Target, the Panacea domain-containing protein of the bacterial antitoxin SocA-like family: MNEVYDPRCIANLMLDESARIGQPLTNLALQKLLYFAHAMFLIEQGRPLVSGYFEAWEFGPVHPAAYQSFKSAGAAPITFRATKLNVVKGTREPIASPTDPEIVRHISRIIQSYGRMTPGRLVDISHAKGAPWHFVVDKGRTSLAFGMRIPDEVIRERFKHHKVSVGSQPSAGEPSEDAPFA

Starting design, a 91-residue minibinder: MEEIIQILKNAGLTNNEELKKVKELLKAIEEVDKLPPNEDGSPSDEQKKKYAEIGNGVYKEGYDFIADVIAQDRIKDEDIDVFSKIFKKLL

Structure prediction before any mutation:
């Protein structure tokens, strides 16, 4: 079954995996990791990992609904897990962990590869020239009608640019929180 | 306001308490919208402060509800931009 996951389900798994290797994650770092997990899954498996949408924010791609779920952590490492609303009952429930071993392995690989990077490193990689965030931001500056959403099609076409554009020192410094462009 | 509430109802949202929280959130946003913006039309410093108070304060539950509905894939892609505007104001 080709399931599209609640982004918070994947975020909770990322938090669990990061805790297992002793690496606390801030909301800012989590959003970049979620983007990379989604983007790489989209390219490797030909289908989206998470539902909803990503946007270009000041410090890189963000999933706004997932961001909102962890906003109460502010700039601090996240110590809690997101819950979901049963929209019929109006009650909050735990979000079940993925059982598909492919998903668990994918997230584990993302955390092992990128989870120890500083927030500034993650931001710098996400800002790579020609990559999805940069393309959307560049188009948004030159076209008033062009939105700040980063469509899956743009991710599929431009993710390859992340590999060749990464510098050794983060140009954005080490930000603690993110925000949408004004 | 009515457009957003109708989109949520069409997505199967029937819980009256959660709809009430969203309505309260949207009304609070509308009151801030009435304040004078900067001359170029951008939000004033007062508006930005008040939007942030809405998103982080007593109306957070309504905002969290909207985030839940989006995360659970209940909103059509064509309707997402309506909600993106709300997130942009409150962040």
């Amino acid at each position: 079954m080709n399931e599209v996951y609640d982004p918070r389900c994947i975020a909770n798994l990322m938090l669990d995996e990061s805790a297992r290797i002793g690496q606390p994650l801030t909301n800012l770092a989590l959003q970049k990791l979620l983007y990379f997990a989604h983007a790489m899954f989209l390219i490797e498996q030909g289908r989206p990992l998470v539902s909803g949408y990503f946007e270009a924010w000041e410090f890189g791609p963000v999933h706004p609904a997932a961001y909102q779920s962890f906003k109460s952590a502010g700039a601090a490492p996240i110590t809690f897990r997101a819950t979901k609303l049963n929209v019929v009952k109006g009650t909050r429930e735990p979000i079940a962990s993925p059982t598909d071993p492919e998903i668990v392995r994918h997230i584990s690989r993302i955390i092992q590869s990128y989870g120890r990077m500083t927030p500034g490193r993650l931001v710098d990689i996400s800002h790579a020239k020609g990559a999805p965030w940069h393309f959307v931001v560049d188009k948004g500056r030159t076209s008033l009608a062009f939105g700040m959403r980063i469509p899956d099609e743009v991710i599929r076409e431009r993710f390859k640019h992340h590999k060749v554009s990464v510098g050794s020192q983060p140009s954005a410094g080490e930000p603690s929180e993110d925000a949408p462009f004004a | 306001m009515e457009e957003i509430i109708q989109i949520l109802k069409n997505a199967g949202l029937t819980n009256n308490e959660e709809l009430k929280k969203v309505k309260e959130l949207l009304k609070a946003i509308e009151e801030v919208d009435k304040l004078p913006p900067n001359e170029d039309g951008s939000p004033s410093d007062e508006q930005k402060k008040k939007y942030a108070e809405i998103g982080n304060g007593v109306y957070k539950e309504g905002y969290d509800f909207i985030a839940d509905v989006i995360a659970q894939d209940r909103i059509k892609d064509e309707d997402i931009d309506v909600f993106s505007k709300i997130f942009k104001k409150l962040l």

The site spans a target helix carrying Pro64, Ala65 and Gln68, a strand and loop presenting Leu85 and Val87, and loops bearing Tyr53 and Trp57. Target Arg8, Arg92 and Arg149 add positive charge. The binder meets this surface mainly through its fourth and fifth helices. All structures and outcomes here are computed, not measured.

## Variant 1: D68E

D68E ranks lower than the starting design. Binder Asp68 forms salt bridges with target Arg8 and Arg92 and hydrogen-bonds to the Leu85 backbone. With glutamate, the binder cannot be placed reliably. The charge is unchanged, so the extra methylene probably spoils the fit.

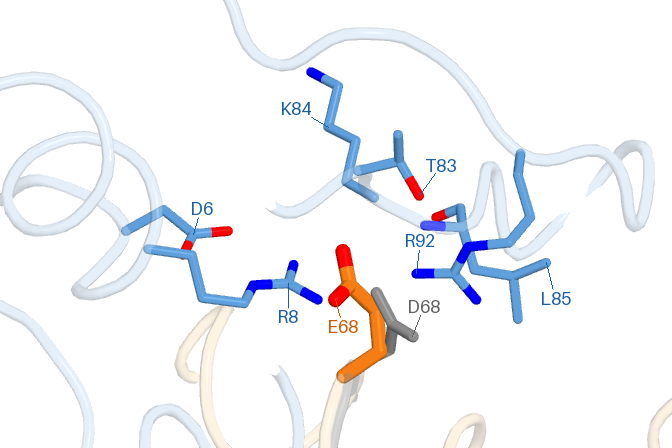
D68E on the earlier pose near target Arg8, Leu85 and Arg92, with the old side chain gray, the new one orange and target residues blue. Dashes in these pictures mark polar contacts in a single prediction; a bond that most other predictions lack is treated as absent in the text.

## Variant 2: F65I

F65I is expected to enhance affinity and is carried forward. Both side chains rest against target Leu85, but binder Thr14 and Asn15 now gain backbone hydrogen bonds with target Val87, and Asn15 also bonds to the Val88 backbone. The smaller isoleucine may let these loops approach each other.

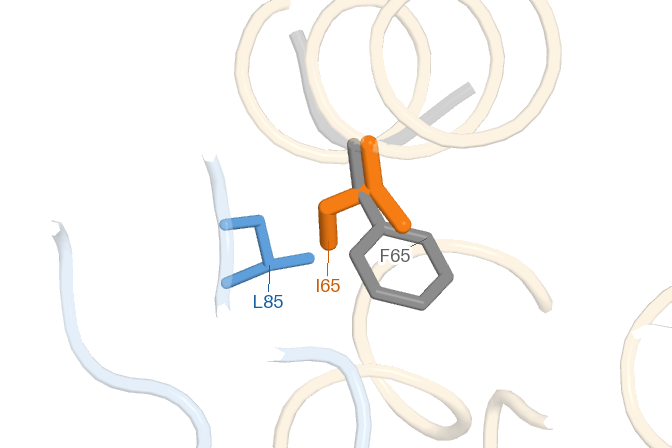
F65I beside target Leu85.

## Variant 3: D64Q and K88R

With D64Q and K88R, the design is superior by the score, and both are kept. Binder position 64 shifts its hydrogen bond from target Gln68 to Ser69. Where Lys88 has no stable partner, arginine grazes target Glu55, Pro180 and Phe181. Either replacement could account for the gain.

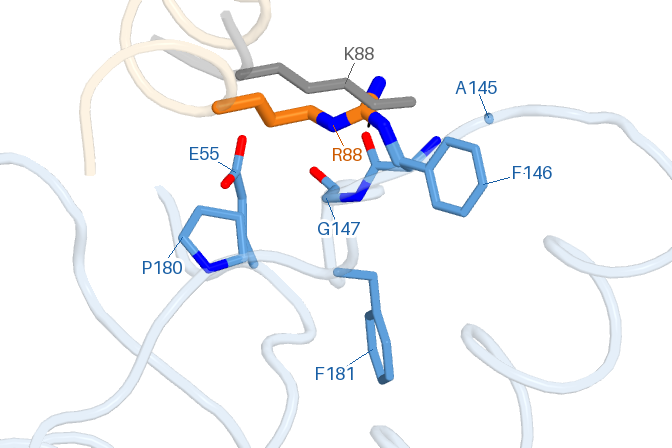
K88R near target Glu55, Pro180 and Phe181.

## Variant 4: N15I and A71K

N15I with A71K ranks far lower than the best design so far. Binder Asn15 hydrogen-bonds to the target backbone from Val87 to Lys89, while Ala71 nestles against target Pro7 and Arg8. The variant has no dependable pose. Isoleucine gives up side-chain hydrogen bonding, and lysine may crowd or repel Arg8, but their effects cannot be separated.

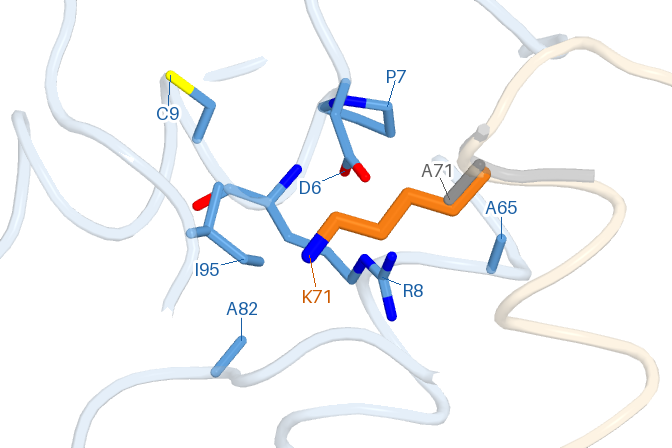
A71K overlaid on the earlier pose, near target Asp6, Pro7 and Arg8.

## Variant 5: D73G

D73G is expected to reduce affinity sharply. Asp73 lies in the loop between the binder's fourth and fifth helices, against target Ser51. With glycine, the binder's placement becomes uncertain, and that modest contact does not explain so large a loss.

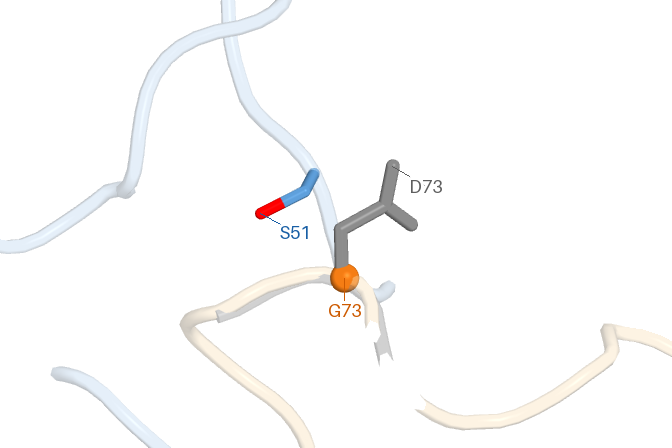
D73G on the earlier pose, beside target Ser51.

## Variant 6: Y63L and D73G

Together, Y63L and D73G rank far higher, giving a new best design so far. In the fourth helix, Leu63 leans on target Gln68 as tyrosine does, and binder Phe87 now reaches Gln68 too. Gly73 only brushes target Ser51.

Since D73G alone fares badly, Y63L makes the difference here, perhaps because a smaller side chain lets the helices settle around Gln68. Leucine is not tested alone, so whether glycine helps it is unknown.

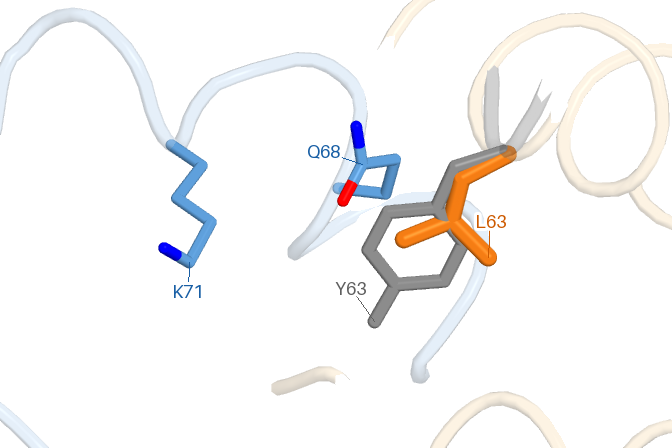
Y63L near target Gln68 and Lys71.

## Variant 7: R88N

By the score, R88N is far inferior. In the best design so far, binder Arg88 lies against target Glu55 and Met148 and hydrogen-bonds to the backbone of Phe181 and Ala182. Asparagine holds no lasting contact, and the binder adopts a different pose. Arginine's reach and guanidinium group probably help secure this end of the fifth helix.

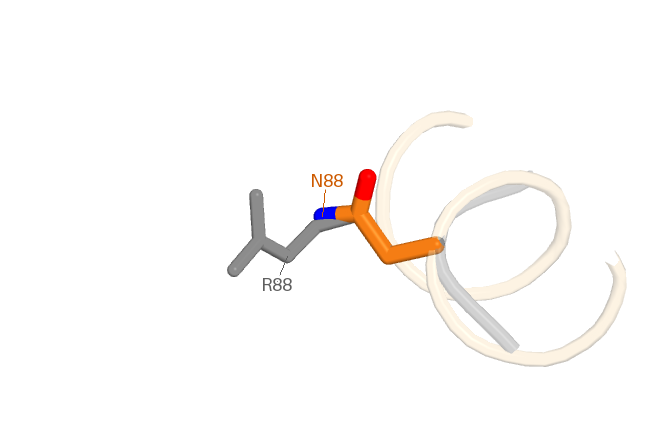
R88N, with the old binder laid onto the new pose and no target residue close enough to draw.

## Variant 8: K60R

K60R ranks far lower. Binder Lys60, in the fourth helix, only skims target Gln68, and the arginine variant yields no trustworthy pose. The contacts do not explain why a replacement that preserves charge costs so much.

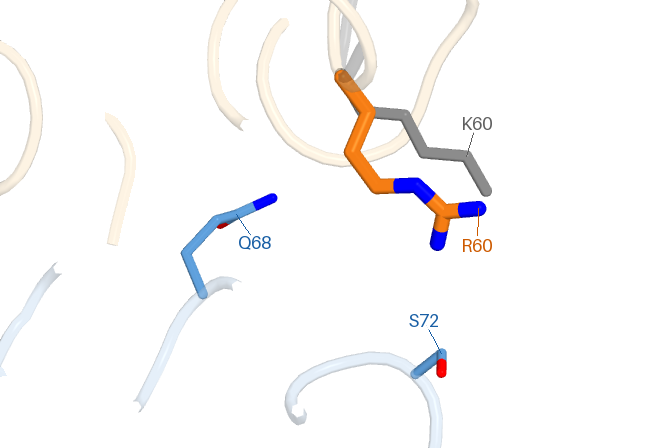
K60R on the earlier pose, near target Gln68 and Ser72.

## Variant 9: L13I and D77L

The pair L13I and D77L is predicted to reduce affinity greatly. Binder Leu13 sits against target Val87, and binder Asp77 forms a salt bridge with target Arg149. No reliable complex emerges for the variant. Losing the charge pair is a plausible cause, though altered branching at loop position 13 may contribute.

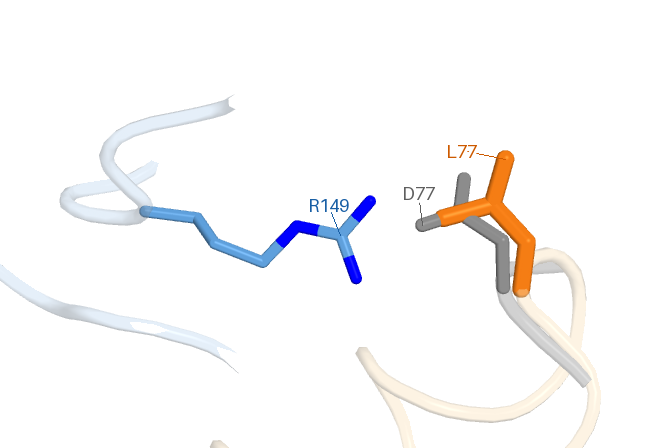
D77L overlaid on the earlier pose, beside target Arg149.

## Variant 10: G73P and D81E

G73P with D81E is inferior by the score. Pro73 lightly touches target Val4, Tyr5, Asp6 and Ser51, while either acid at position 81 only just reaches target Arg149. Some contacts appear elsewhere, including binder Ile80 against target Gly52. However, binder Asp68 and Gln72 lose their hydrogen bonds to the target Leu85 backbone, and binder Arg74 leaves Val87. Proline may reshape the loop, although its effect is not isolated.

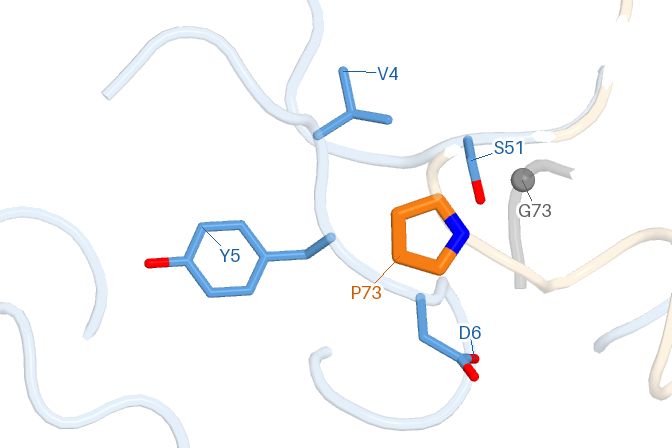
G73P near target Val4, Tyr5, Asp6 and Ser51.

## Variant 11: L13R and A67S

Carrying L13R and A67S, the design ranks lower. Ser67 keeps alanine's packing against target Ala65 and Gln68 and adds a hydrogen bond to Gln68. Arg13 largely loses leucine's contact with target Val87, and binder Thr14 and Asn15 lose their bonds to the backbone of Val87 and Val88. Loosening this loop probably outweighs the new contacts.

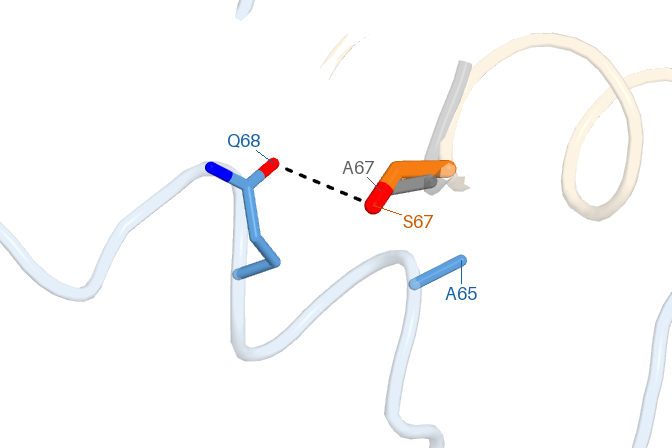
A67S beside target Ala65 and Gln68.

## Variant 12: I70R and A71Q

I70R plus A71Q is expected to reduce affinity steeply. Binder Ile70 fits against target Tyr53 and Ala65, and neighbouring Ala71 against Pro7 and Arg8. The variant's pose is unresolved. Long polar side chains may suit this close packing poorly, though either replacement could be responsible.

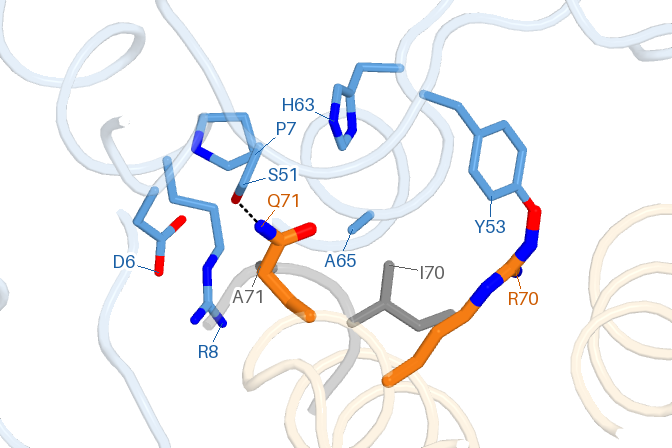
I70R and A71Q near target Pro7, Arg8, Tyr53 and Ala65.

## Variant 13: D68Y and L91I

Combining D68Y and L91I gives a design far inferior by the score. Its placement is uncertain, but tyrosine cannot reproduce Asp68's salt bridges to target Arg8 and Arg92. Isoleucine may also disturb the packing of the binder's terminal Leu91 against target Trp57, Tyr67 and Lys71. The D68E result makes position 68 a likely contributor.

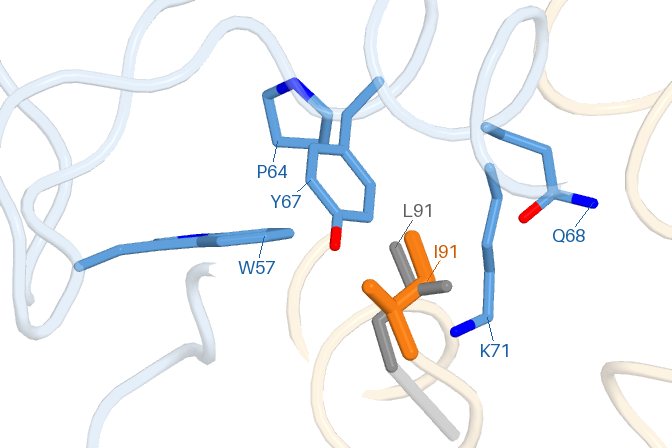
L91I among target Trp57, Tyr67 and Lys71.

## Variant 14: A67N and V69Y

A67N and V69Y together rank far lower. Binder Ala67 faces target Ala65 and Gln68, whereas binder Val69 makes only glancing contact with target Val87. The variant cannot be positioned with confidence. Both replacements add bulk to the fourth helix, which may keep it from seating.

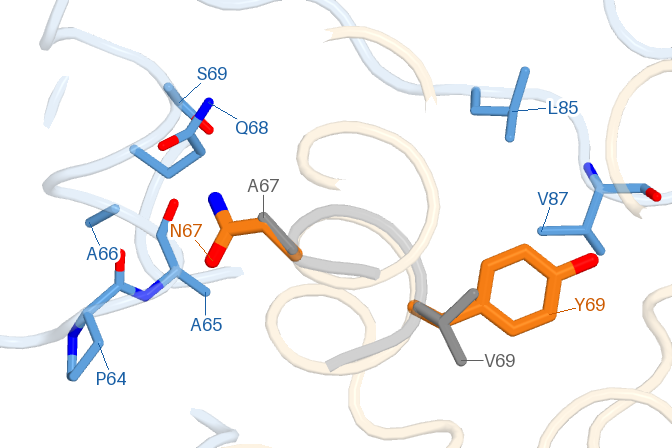
A67N and V69Y on the earlier pose, near target Ala65, Gln68 and Val87.

## Variant 15: D77W

For D77W, the expected result is a large reduction in affinity. Tryptophan removes the charge that pairs with target Arg149, and no convincing pose is found. As with the variant containing D77L, this suggests that a hydrophobic side chain cannot substitute for the salt bridge.

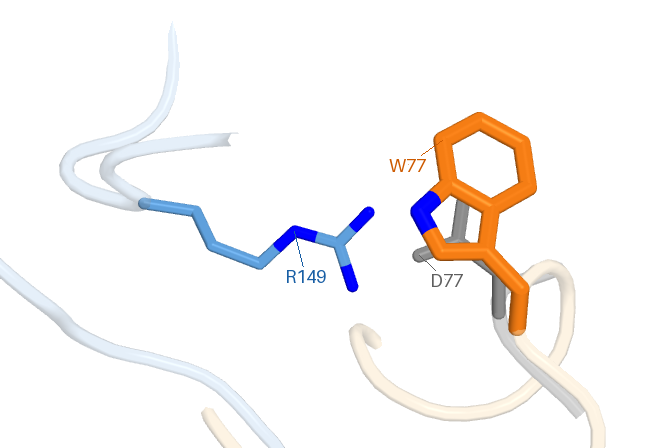
D77W overlaid on the earlier pose, beside target Arg149.

## The best design overall

Variant 6 ranks highest, far above the start, and carries Y63L, D64Q, F65I, D73G and K88R. Its interface is predicted with confidence.

Final sequence: MEEIIQILKNAGLTNNEELKKVKELLKAIEEVDKLPPNEDGSPSDEQKKKYAEIGNGVYKEGLQIIADVIAQGRIKDEDIDVFSKIFRKLL

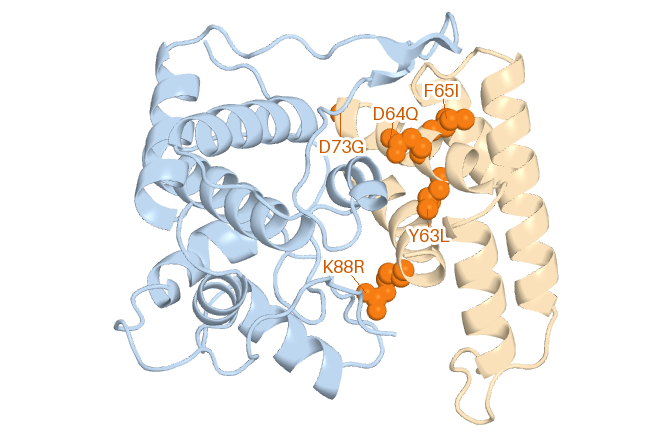
The whole final complex, with the target pale blue, the binder pale orange and side chains that differ from the start as orange spheres.

## What this target wants

The predictions favor aspartate at binder position 68, facing target Arg8 and Arg92, and at 77, facing Arg149. At 88 they favor an arginine that reaches target Glu55 and the C-terminal backbone.

Around these charges, the preferred packing is mostly aliphatic: binder Leu63 against target Gln68, Ile65 against Leu85, Ile70 against Tyr53, and Leu91 against Trp57. The best model keeps small alanines at 67 and 71, and Gln64 bonded to target Ser69. Its loop from Leu13 to Asn15 holds the target around Val87 through packing and backbone hydrogen bonds.

The predictions argue against lengthening Asp68, making position 77 hydrophobic, shortening Arg88 or placing arginine at 60. Paired replacements also suggest avoiding larger side chains at 67 and 71 and changes at 13 and 15. Glycine at 73 is favored only alongside Leu63, so the two are best kept together.